# Reading a Nanobody Interface on an NYN Domain-Containing Protein

The target is the NYN domain-containing protein from Rhizophagus, and the sequence here may be only one domain of it.

Target sequence: MATVNEGLLRIGNWIIMFDLGATALRRSYGSHSRAYQDISQIMAYYGFVRIQYSVYRHPTGCPLMIACAAIINIRGLHWTAGNFQGNPHVREIRIAIQRSQAMVMTPFVRGGPLPFIPLW

Starting nanobody: QVQLQESGGGLVQAGGSLRLSCAASGTISSINTMGWYRQAPGKEREFVAAILSFGLPEYADSVKGRFTISRDNAKNTVYLQMNSLKPEDTAVYYCAVRVANLVTFTVEDYWGQGTQVTVSS

This is the structural model for those sequences.
């Protein structure tokens, strides 16, 4: 059995921060509100609560693995990897304990590979 | 590795119904997304519907209200119930499965061979 990366086991009150291209989403789909609703449902499933419009925090703490799972499910949504005329539907998405240090998930949600796990 | 077996396509009159099935076999983690894409002749492949492992569905606007996606996690099978079919729904329908493995920290996509759906007027 393969060994789990130790960074994924690190417990923390992880913060997920994102920035959606609301105009691009409206042009692609007629509305951007469904994208926020989709994210809200995924976040709730993994125990994250919204602390600001585009910021969620795990209030009791979880392994980094769980924050990654939430974002992997967000990438599973049909609209996340797309764009309108080069303007991405997801402009940024990050995992952090503090806002100044983040695991950047932006390329992944746009269809790229998962990033290396940072040392915090 | 994941293998996909699609079924349920065919010829149907406009206004009719079809139910597509796609059974996934092999090693499938609990973090996966199953869905359907379609490609009509001379057009790019387009998203139809997808469903997350915990049951959150997504639909293309062109099929909302007419198509219903569902999954049976015990069978690793995704279904697409297609009602009120229109000639413009004619396409090859492809099953797609995205599987995440958090132990190896990888994500892989798998595609079915496609099943033809033809809607006559």
């Amino acid at each position: 059995m393969a060994t789990v990366n130790e960074g994924l086991l690190r417990i923390g009150n992880w913060i997920i921060m994102f920035d959606l291209g609301a105009t691009a989403l409206r042009r692609s789909y007629g509305s951007h509100s469904r994208a926020y609703q989709d994210i809200s449902q995924i976040m709730a499933y993994y125990g994250f609560v919204r602390i600001q419009y585009s910021v969620y925090r795990h209030p009791t703490g979880c392994p980094l693995m769980i924050a990654c799972a939430a974002i992997i499910n967000i990438r599973g949504l049909h609209w996340t990897a797309g764009n309108f005329q080069g303007n991405p539907h997801v402009r940024e998405i990050r995992i952090a304990i503090q806002r100044s240090q983040a695991m950047v998930m932006t390329p992944f949600v746009r269809g790229g590979p998962l990033p290396f796990i940072p040392l915090w | 590795q994941v293998q996909l077996q699609e079924s349920g396509g065919g010829l149907v009159q406009a206004g009719g119904s079809l139910r597509l099935s796609c059974a996934a076999s092999g090693t499938i983690s609990s973090i996966n997304t199953m869905g359907w894409y379609r490609q009509a002749p001379g057009k790019e492949r387009e998203f139809v519907a997808a469903i997350l492992s915990f049951g959150l569905p997504e639909y293309a606007d062109s099929v909302k209200g007419r198509f219903t996606i569902s999954r049976d996690n015990a069978k690793n099978t995704v279904y697409l119930q297609m009602n009120s079919l229109k000639p413009e729904d004619t396409a090859v329908y492809y099953c797609a499965v995205r599987v995440a493995n958090l132990v190896t920290f990888t994500v892989e996509d798998y595609w079915g061979q496609g099943t033809q759906v033809t809607v006559s007027s």

Everything said here about structure and binding is computed; none of it has been measured.

## CDR2 and CDR3 on the target's helices

The first design carries L56Y/A100G/F105M, one mutation in CDR2 and two in CDR3, with residues numbered sequentially along each chain. The thing to know about this trio is that it is predicted to strengthen the interaction with the target, so all three are carried forward. In the starting design, the binder's L56 lies against the target's Q41 and I42. Y56 keeps Q41 and adds a hydrogen bond to D38, a polar partner that leucine cannot use. A100 loses most of its contact with I72 on becoming glycine, and M105 touches fewer target residues than F105 did, keeping C68 and L114. The new hydrogen bond may help, but the three changes arrive together and none can be credited alone.

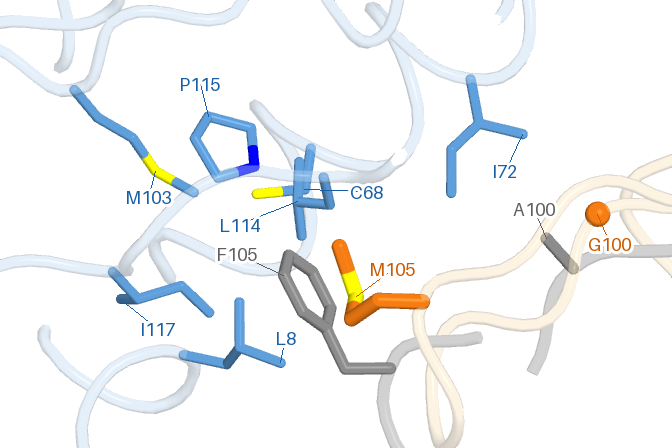
Close-up of F105M and A100G, with old side chains gray, new ones orange, and the target's L8, C68, I72, M103, L114, P115 and I117 blue. Throughout, dashed lines are the polar contacts of just the one model drawn; only those that persist from model to model count as bonds in the text.

R98K, at the start of CDR3, classifies as affinity-enhancing by prediction, and K98 joins the best design so far. R98 makes a hydrogen bond to the backbone of the target's R75, but it also holds its positive charge close to that residue's own. K98 gives up both and stays against G76. Relief from the repulsion between like charges probably outweighs the lost hydrogen bond.

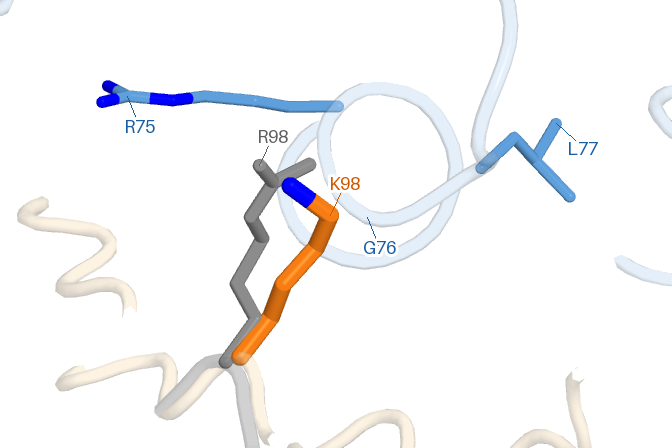
Close-up of R98K beside the target's R75, G76 and L77.

The following design combines L52I/Y56F in CDR2 with M105F in CDR3. The complex between the target and this variant is predicted to bind far less tightly than the best design so far, which stays as it was. I52 keeps I42 but loses N73. F56 still touches Q41 but, having no hydroxyl, loses the hydrogen bond to D38. F105 actually reaches more of the target, including L8, P115 and I117. Losing the polar link to D38 is a plausible part of the cost, though the three mutations cannot be separated, and extra contacts at 105 clearly do not rescue the design.

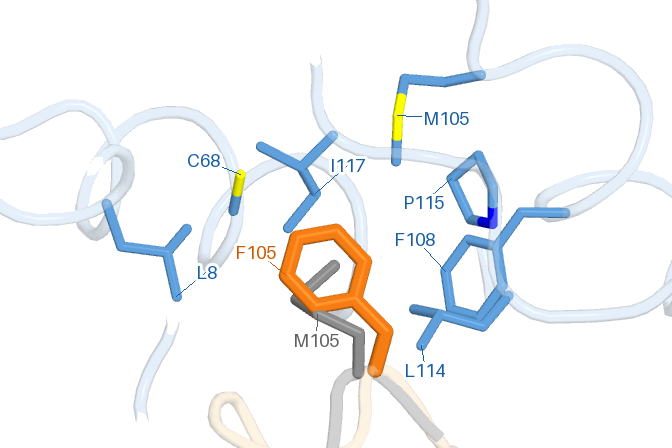
Close-up of M105F with the target's L8, C68, M105, F108, L114, P115 and I117.

Y56L changes CDR2 position 56 alone. The Y56L variant's engagement with the target likely fades, and Y56 is kept. Leucine still rests against Q41, but both the hydrogen bond and the packing at D38 disappear. Since this is a single mutation, it ties the predicted loss to the tyrosine itself, and the likeliest reason is that leucine offers D38 nothing polar.

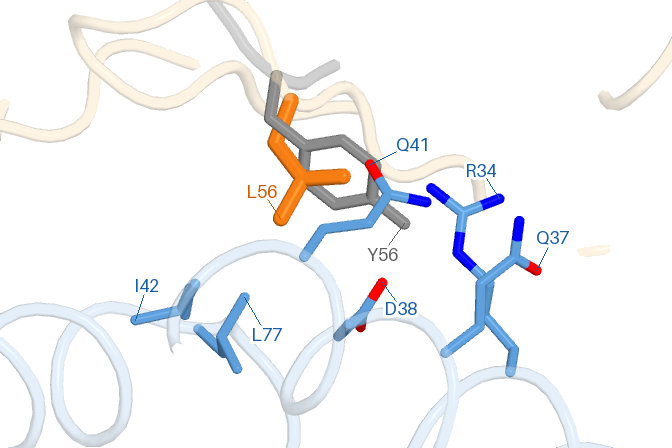
Close-up of Y56L with the target's R34, Q37, D38, Q41, I42 and L77.

## The middle of CDR3 and the body of CDR2

L102 sits mid-CDR3, against the target's M65, C68, A69 and I72. Applied to the best design so far, L102D strongly disfavors binding in the prediction, and it is dropped. D102 makes only slight contact with L8, M65 and I72, and the binder's I31 also loses A69 and I72. E58 and T33 pick up contacts elsewhere, evidently without making up the difference. A charged side chain is a poor match for such a greasy patch.

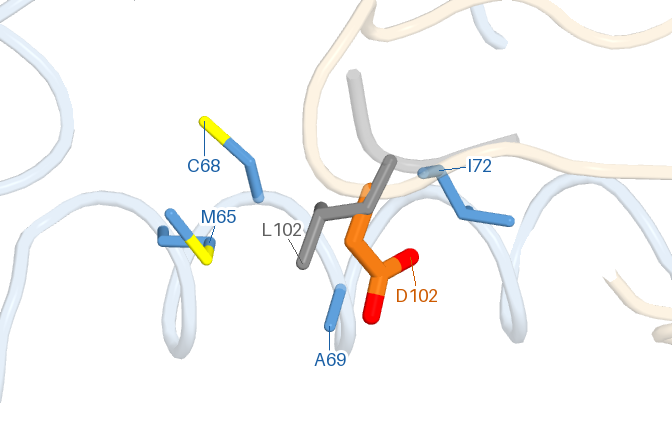
Close-up of L102D with the target's M65, C68, A69 and I72.

Y59L lies at the far end of CDR2. The thing to know about Y59L is that it is predicted to leave the interaction with the target about as it was; Y59 stays. The tyrosine only grazes the target's R34. With leucine, the binder's backbone at 59 forms a hydrogen bond to R34, yet the predicted binding hardly moves. The position appears to be peripheral.

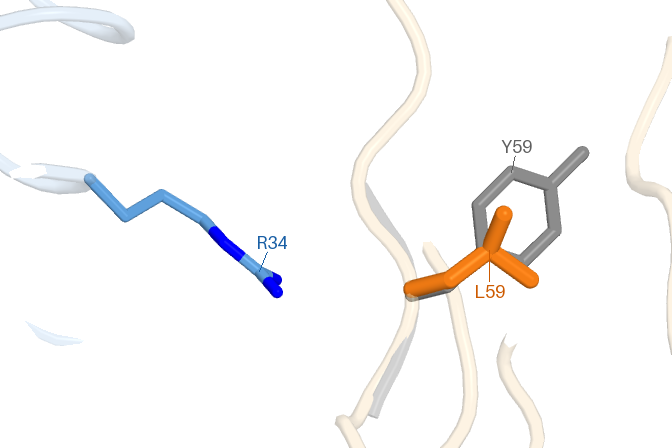
Close-up of Y59L beside the target's R34.

L52Y/Y56L/N101R puts two mutations in CDR2 and one in CDR3. It classifies as affinity-reducing by prediction, and none of the three is kept. Y52 trades I42 and N73 for L77. L56 again loses D38, with only a backbone hydrogen bond to Q41 in its place. R101, like N101, has little contact with I72. New contacts from T33, S53 and F54 do not offset the change. The loss at 56 matches what Y56L does alone, but the shares of the other two remain unknown.

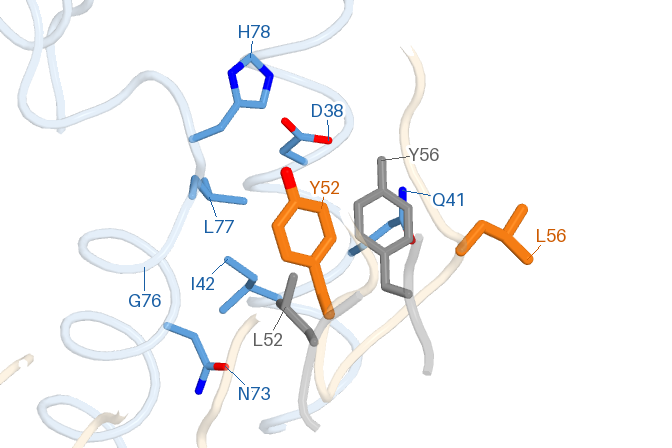
Close-up of L52Y and Y56L with the target's D38, Q41, I42, N73, G76, L77 and H78.

F54S replaces a CDR2 aromatic that rests on the target's I42 and Y45. The complex between the target and the F54S variant is predicted to bind far less tightly than the best design so far, so F54 remains. The model does not settle on a reliable placement for this variant, which leaves no new contacts to interpret. A small, polar serine probably cannot fill the space of a large hydrophobic side chain.

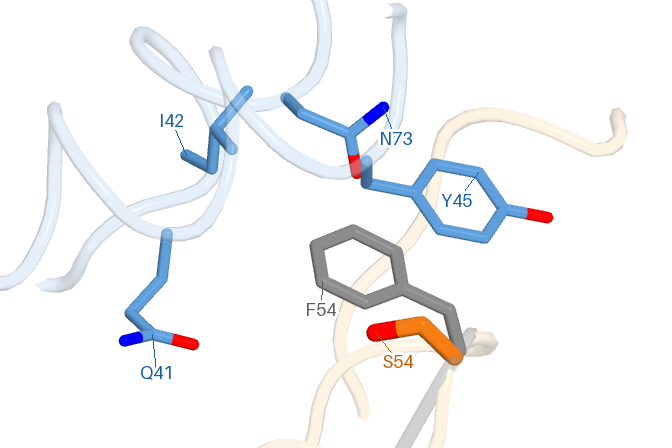
Close-up of F54S, laid onto the earlier design's pose, with the target's Q41, I42, Y45 and N73.

## Shape at 102, charge at 58, and the neighboring 101

L102I swaps one branched aliphatic side chain for another. The L102I variant's engagement with the target likely remains steady, and L102 is retained. I102 touches the same four residues: M65, C68, A69 and I72. I31 loses its contacts with A69 and I72, while T33 and E58 gain some near G76, L77 and H78. Similar size and greasiness probably explain the small effect.

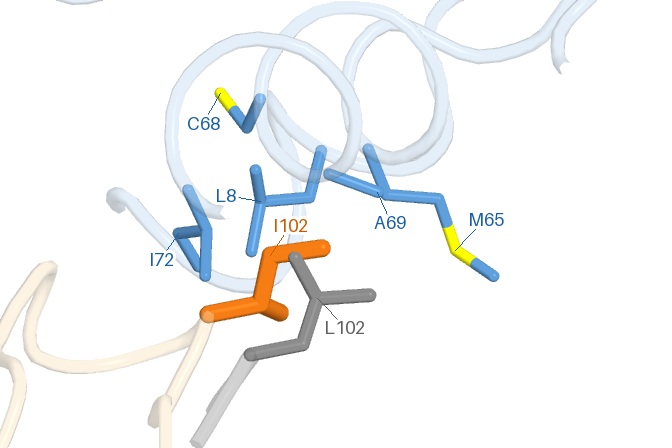
Close-up of L102I with the target's L8, M65, C68, A69 and I72.

E58R reverses a charge in CDR2. Applied to the best design so far, E58R is predicted to be roughly binding-neutral, and E58 stays. The glutamate sits near the target's D38, a like charge, but has a hydrogen bond to H78. The arginine forms a salt bridge with D38, yet now lies close to the positive R34 and gives up H78. The gains and losses seem to cancel.

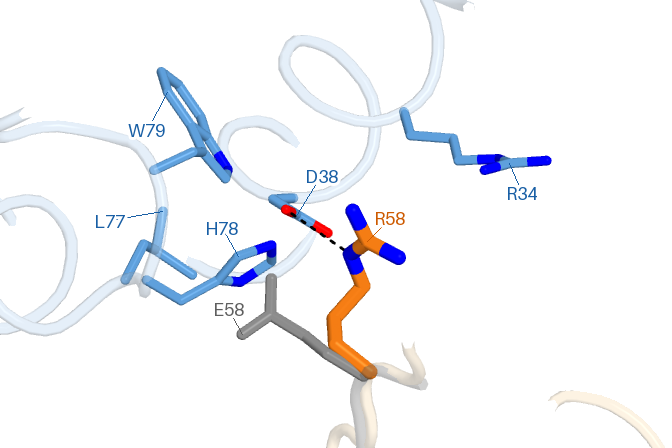
Close-up of E58R with the target's R34, D38, L77, H78 and W79.

The thing to know about L102V, back in mid-CDR3, is that it is predicted to leave the interaction with the target nearly alone; it is not adopted. The shorter valine keeps M65, C68 and I72 and loses only A69, while I31 again drops its two contacts. A modest hydrophobic side chain still suits this patch.

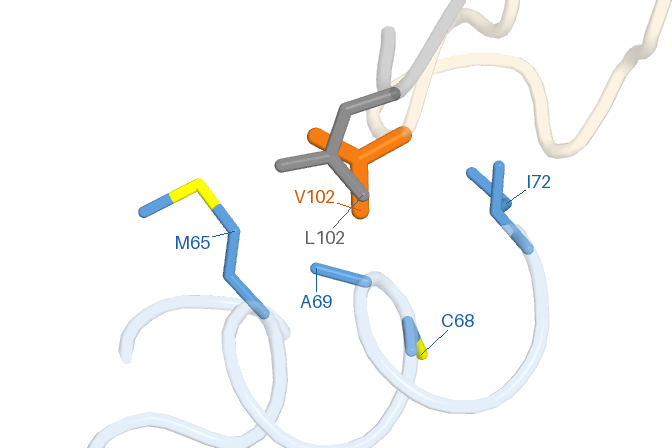
Close-up of L102V with the target's M65, C68, A69 and I72.

N101D, one position earlier, classifies as about affinity-neutral by prediction, and N101 is kept. Both the asparagine and the aspartate have only marginal contact with I72. A new negative charge probably matters little where the side chain has no close partner.

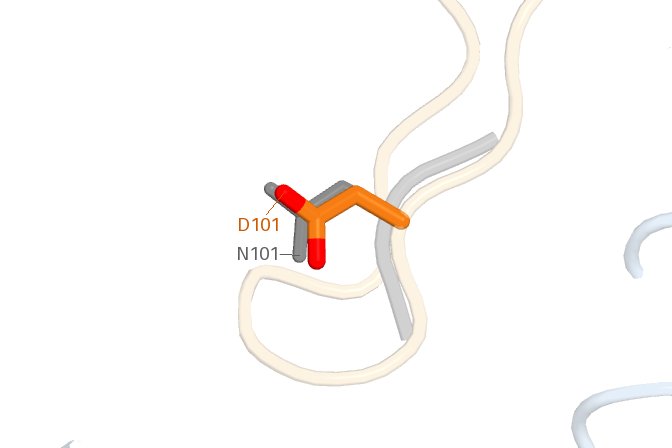
Close-up of N101D, where no target residue is close enough to be drawn.

## The end of CDR3 and its surroundings

V107Y sits near the end of CDR3. The complex between the target and the V107Y variant is predicted to bind more tightly than the best design so far, and Y107 is carried forward. V107 touches only R75, which its backbone also hydrogen-bonds. Y107 keeps contact with R75 and extends to I72 and F108. E58 gains contacts with L77 and H78, while the binder's M105 loses C68 and I72. The larger aromatic surface is the likely advantage.

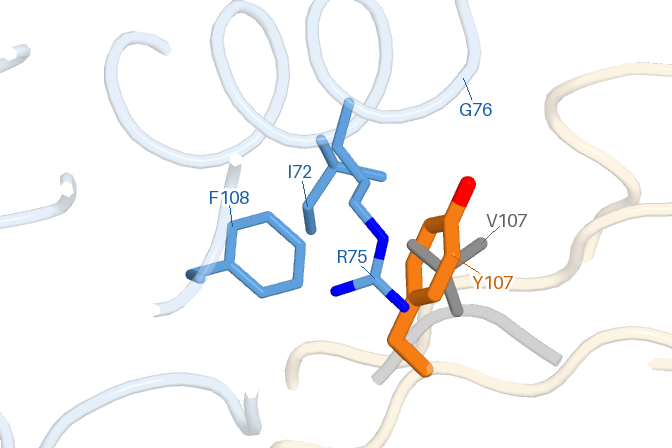
Close-up of V107Y with the target's I72, R75, G76 and F108.

G100S adds a small polar side chain in CDR3. The G100S variant's engagement with the target likely remains about steady, and G100 stays. S100 gains contact with I72, but K98 loses G76 and L102 loses C68. The local gain may simply be offset by those losses.

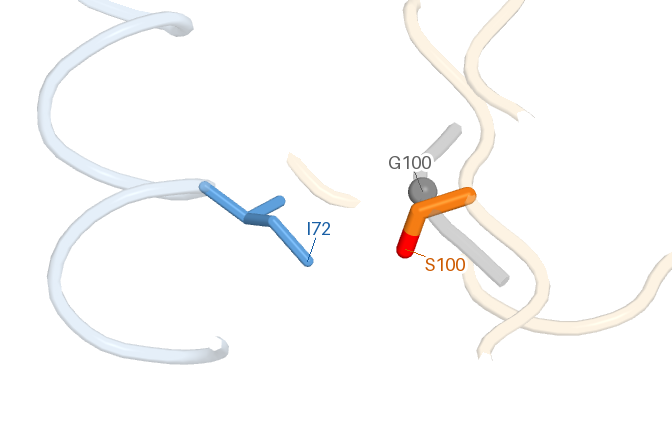
Close-up of G100S beside the target's I72.

L102Y brings an aromatic ring to mid-CDR3. Applied to the best design so far, L102Y disfavors binding in the prediction, and L102 is kept. Y102 loses M65 but holds C68 and I72 and adds L8, L114 and I117, while the binder's M105 loses I117. By contacts alone, this does not look like a poorer fit. Tyrosine's extra bulk may be the problem, but the contacts do not settle it.

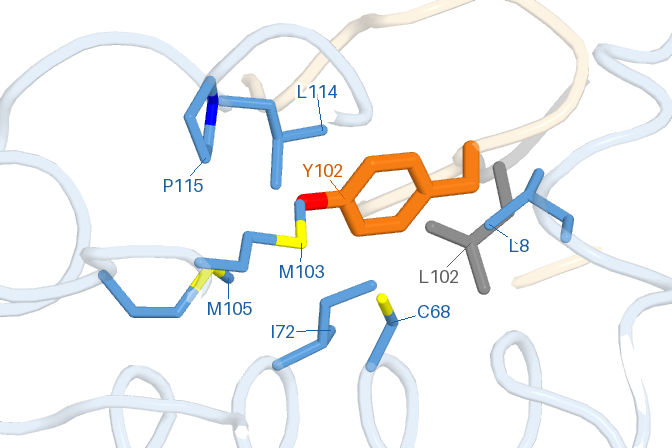
Close-up of L102Y with the target's L8, C68, I72, M103, M105, L114 and P115.

The thing to know about F54L, in CDR2, is that it is predicted to leave the interaction with the target much as it was; F54 stays. L54 keeps Y45 and exchanges I42 for N73, and the binder's Y56 gains L77. Leucine is smaller than phenylalanine but still hydrophobic, which probably preserves most of what matters here.

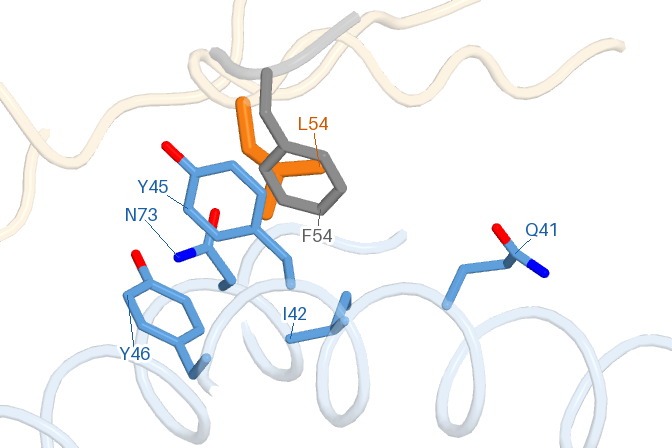
Close-up of F54L with the target's Q41, I42, Y45, Y46 and N73.

E58R/M105V/Y107L joins one CDR2 mutation to two in CDR3. It classifies as roughly affinity-neutral by prediction, and none is adopted. R58 again pairs with D38 but sits near R34 and loses H78. V105 gains L8, C68 and I72 while losing I117. L107 keeps only R75, giving up I72 and F108. Gains and losses may balance, but the combination hides each mutation's own effect.

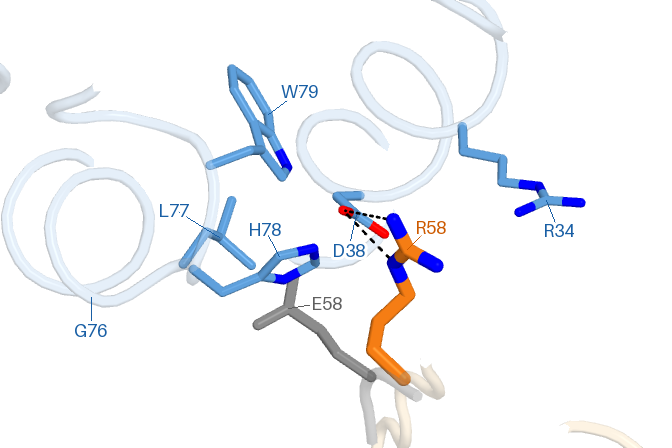
Close-up of E58R with the target's R34, D38, G76, L77, H78 and W79.

Y107R places a positive charge near the end of CDR3. The complex between the target and the Y107R variant is predicted to bind far less tightly than the best design so far, and Y107 remains. The arginine lies close to the target's R75, a like charge, and loses I72 and F108. K98 and the binder's M105 also lose contacts. Charge repulsion and the missing aromatic surface likely both contribute.

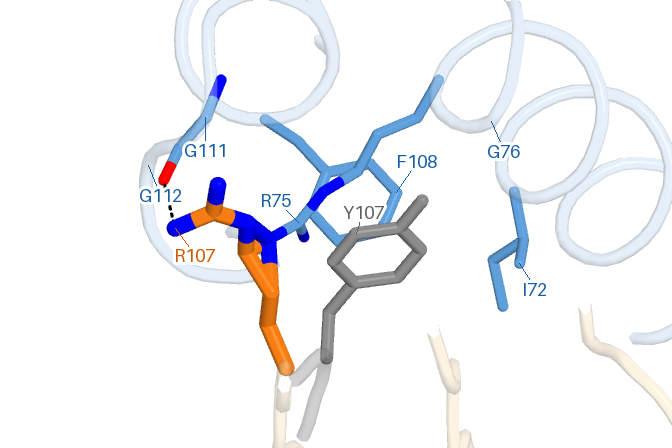
Close-up of Y107R with the target's I72, R75, G76, F108, G111 and G112.

## The complete design

The overall best is the starting nanobody with L56Y, R98K, A100G, F105M and V107Y, predicted to bind far more tightly than the start.

Final nanobody: QVQLQESGGGLVQAGGSLRLSCAASGTISSINTMGWYRQAPGKEREFVAAILSFGYPEYADSVKGRFTISRDNAKNTVYLQMNSLKPEDTAVYYCAVKVGNLVTMTYEDYWGQGTQVTVSS

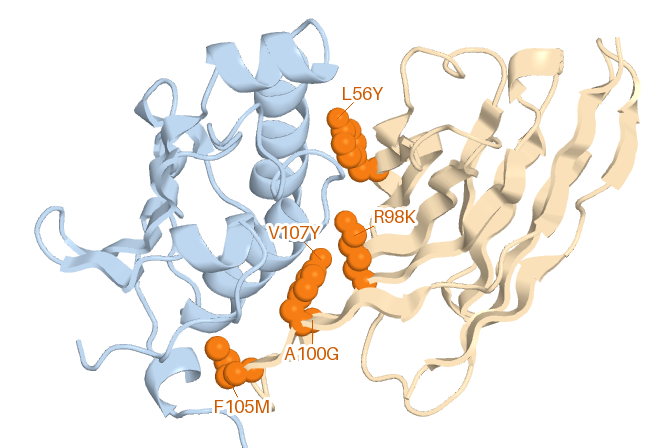
The whole final complex, with the target pale blue, the binder pale orange, and the side chains that differ from the start shown as orange spheres.

## What this target wants from a binder

The predictions favor a binder that sets greasy side chains against the target's helices and places polar or charged groups only where they have a suitable partner. At 102, a medium-sized aliphatic residue suits the patch around M65, C68 and I72: leucine, isoleucine and valine are predicted to be nearly equal, tyrosine worse and aspartate far worse. At 54, phenylalanine or leucine serves against Y45 and its neighbors, and serine is best avoided.

At 56, the predictions favor tyrosine, which can both touch and hydrogen-bond D38; leucine alone costs binding. At 107, tyrosine is favored over valine for its reach to I72 and F108. Arginine there is to be avoided beside R75, and leucine appears only within a combination. R75 also makes lysine the favored choice over arginine at 98.

Other positions give less guidance. Position 58 tolerates glutamate or arginine, while 59 and 101 accept the single changes seen here with little effect. Serine does about as well as glycine at 100. Leucine at 52 and methionine at 105 belong to the best design, but their alternatives appear only alongside other mutations, so keeping them is a cautious choice rather than an established need.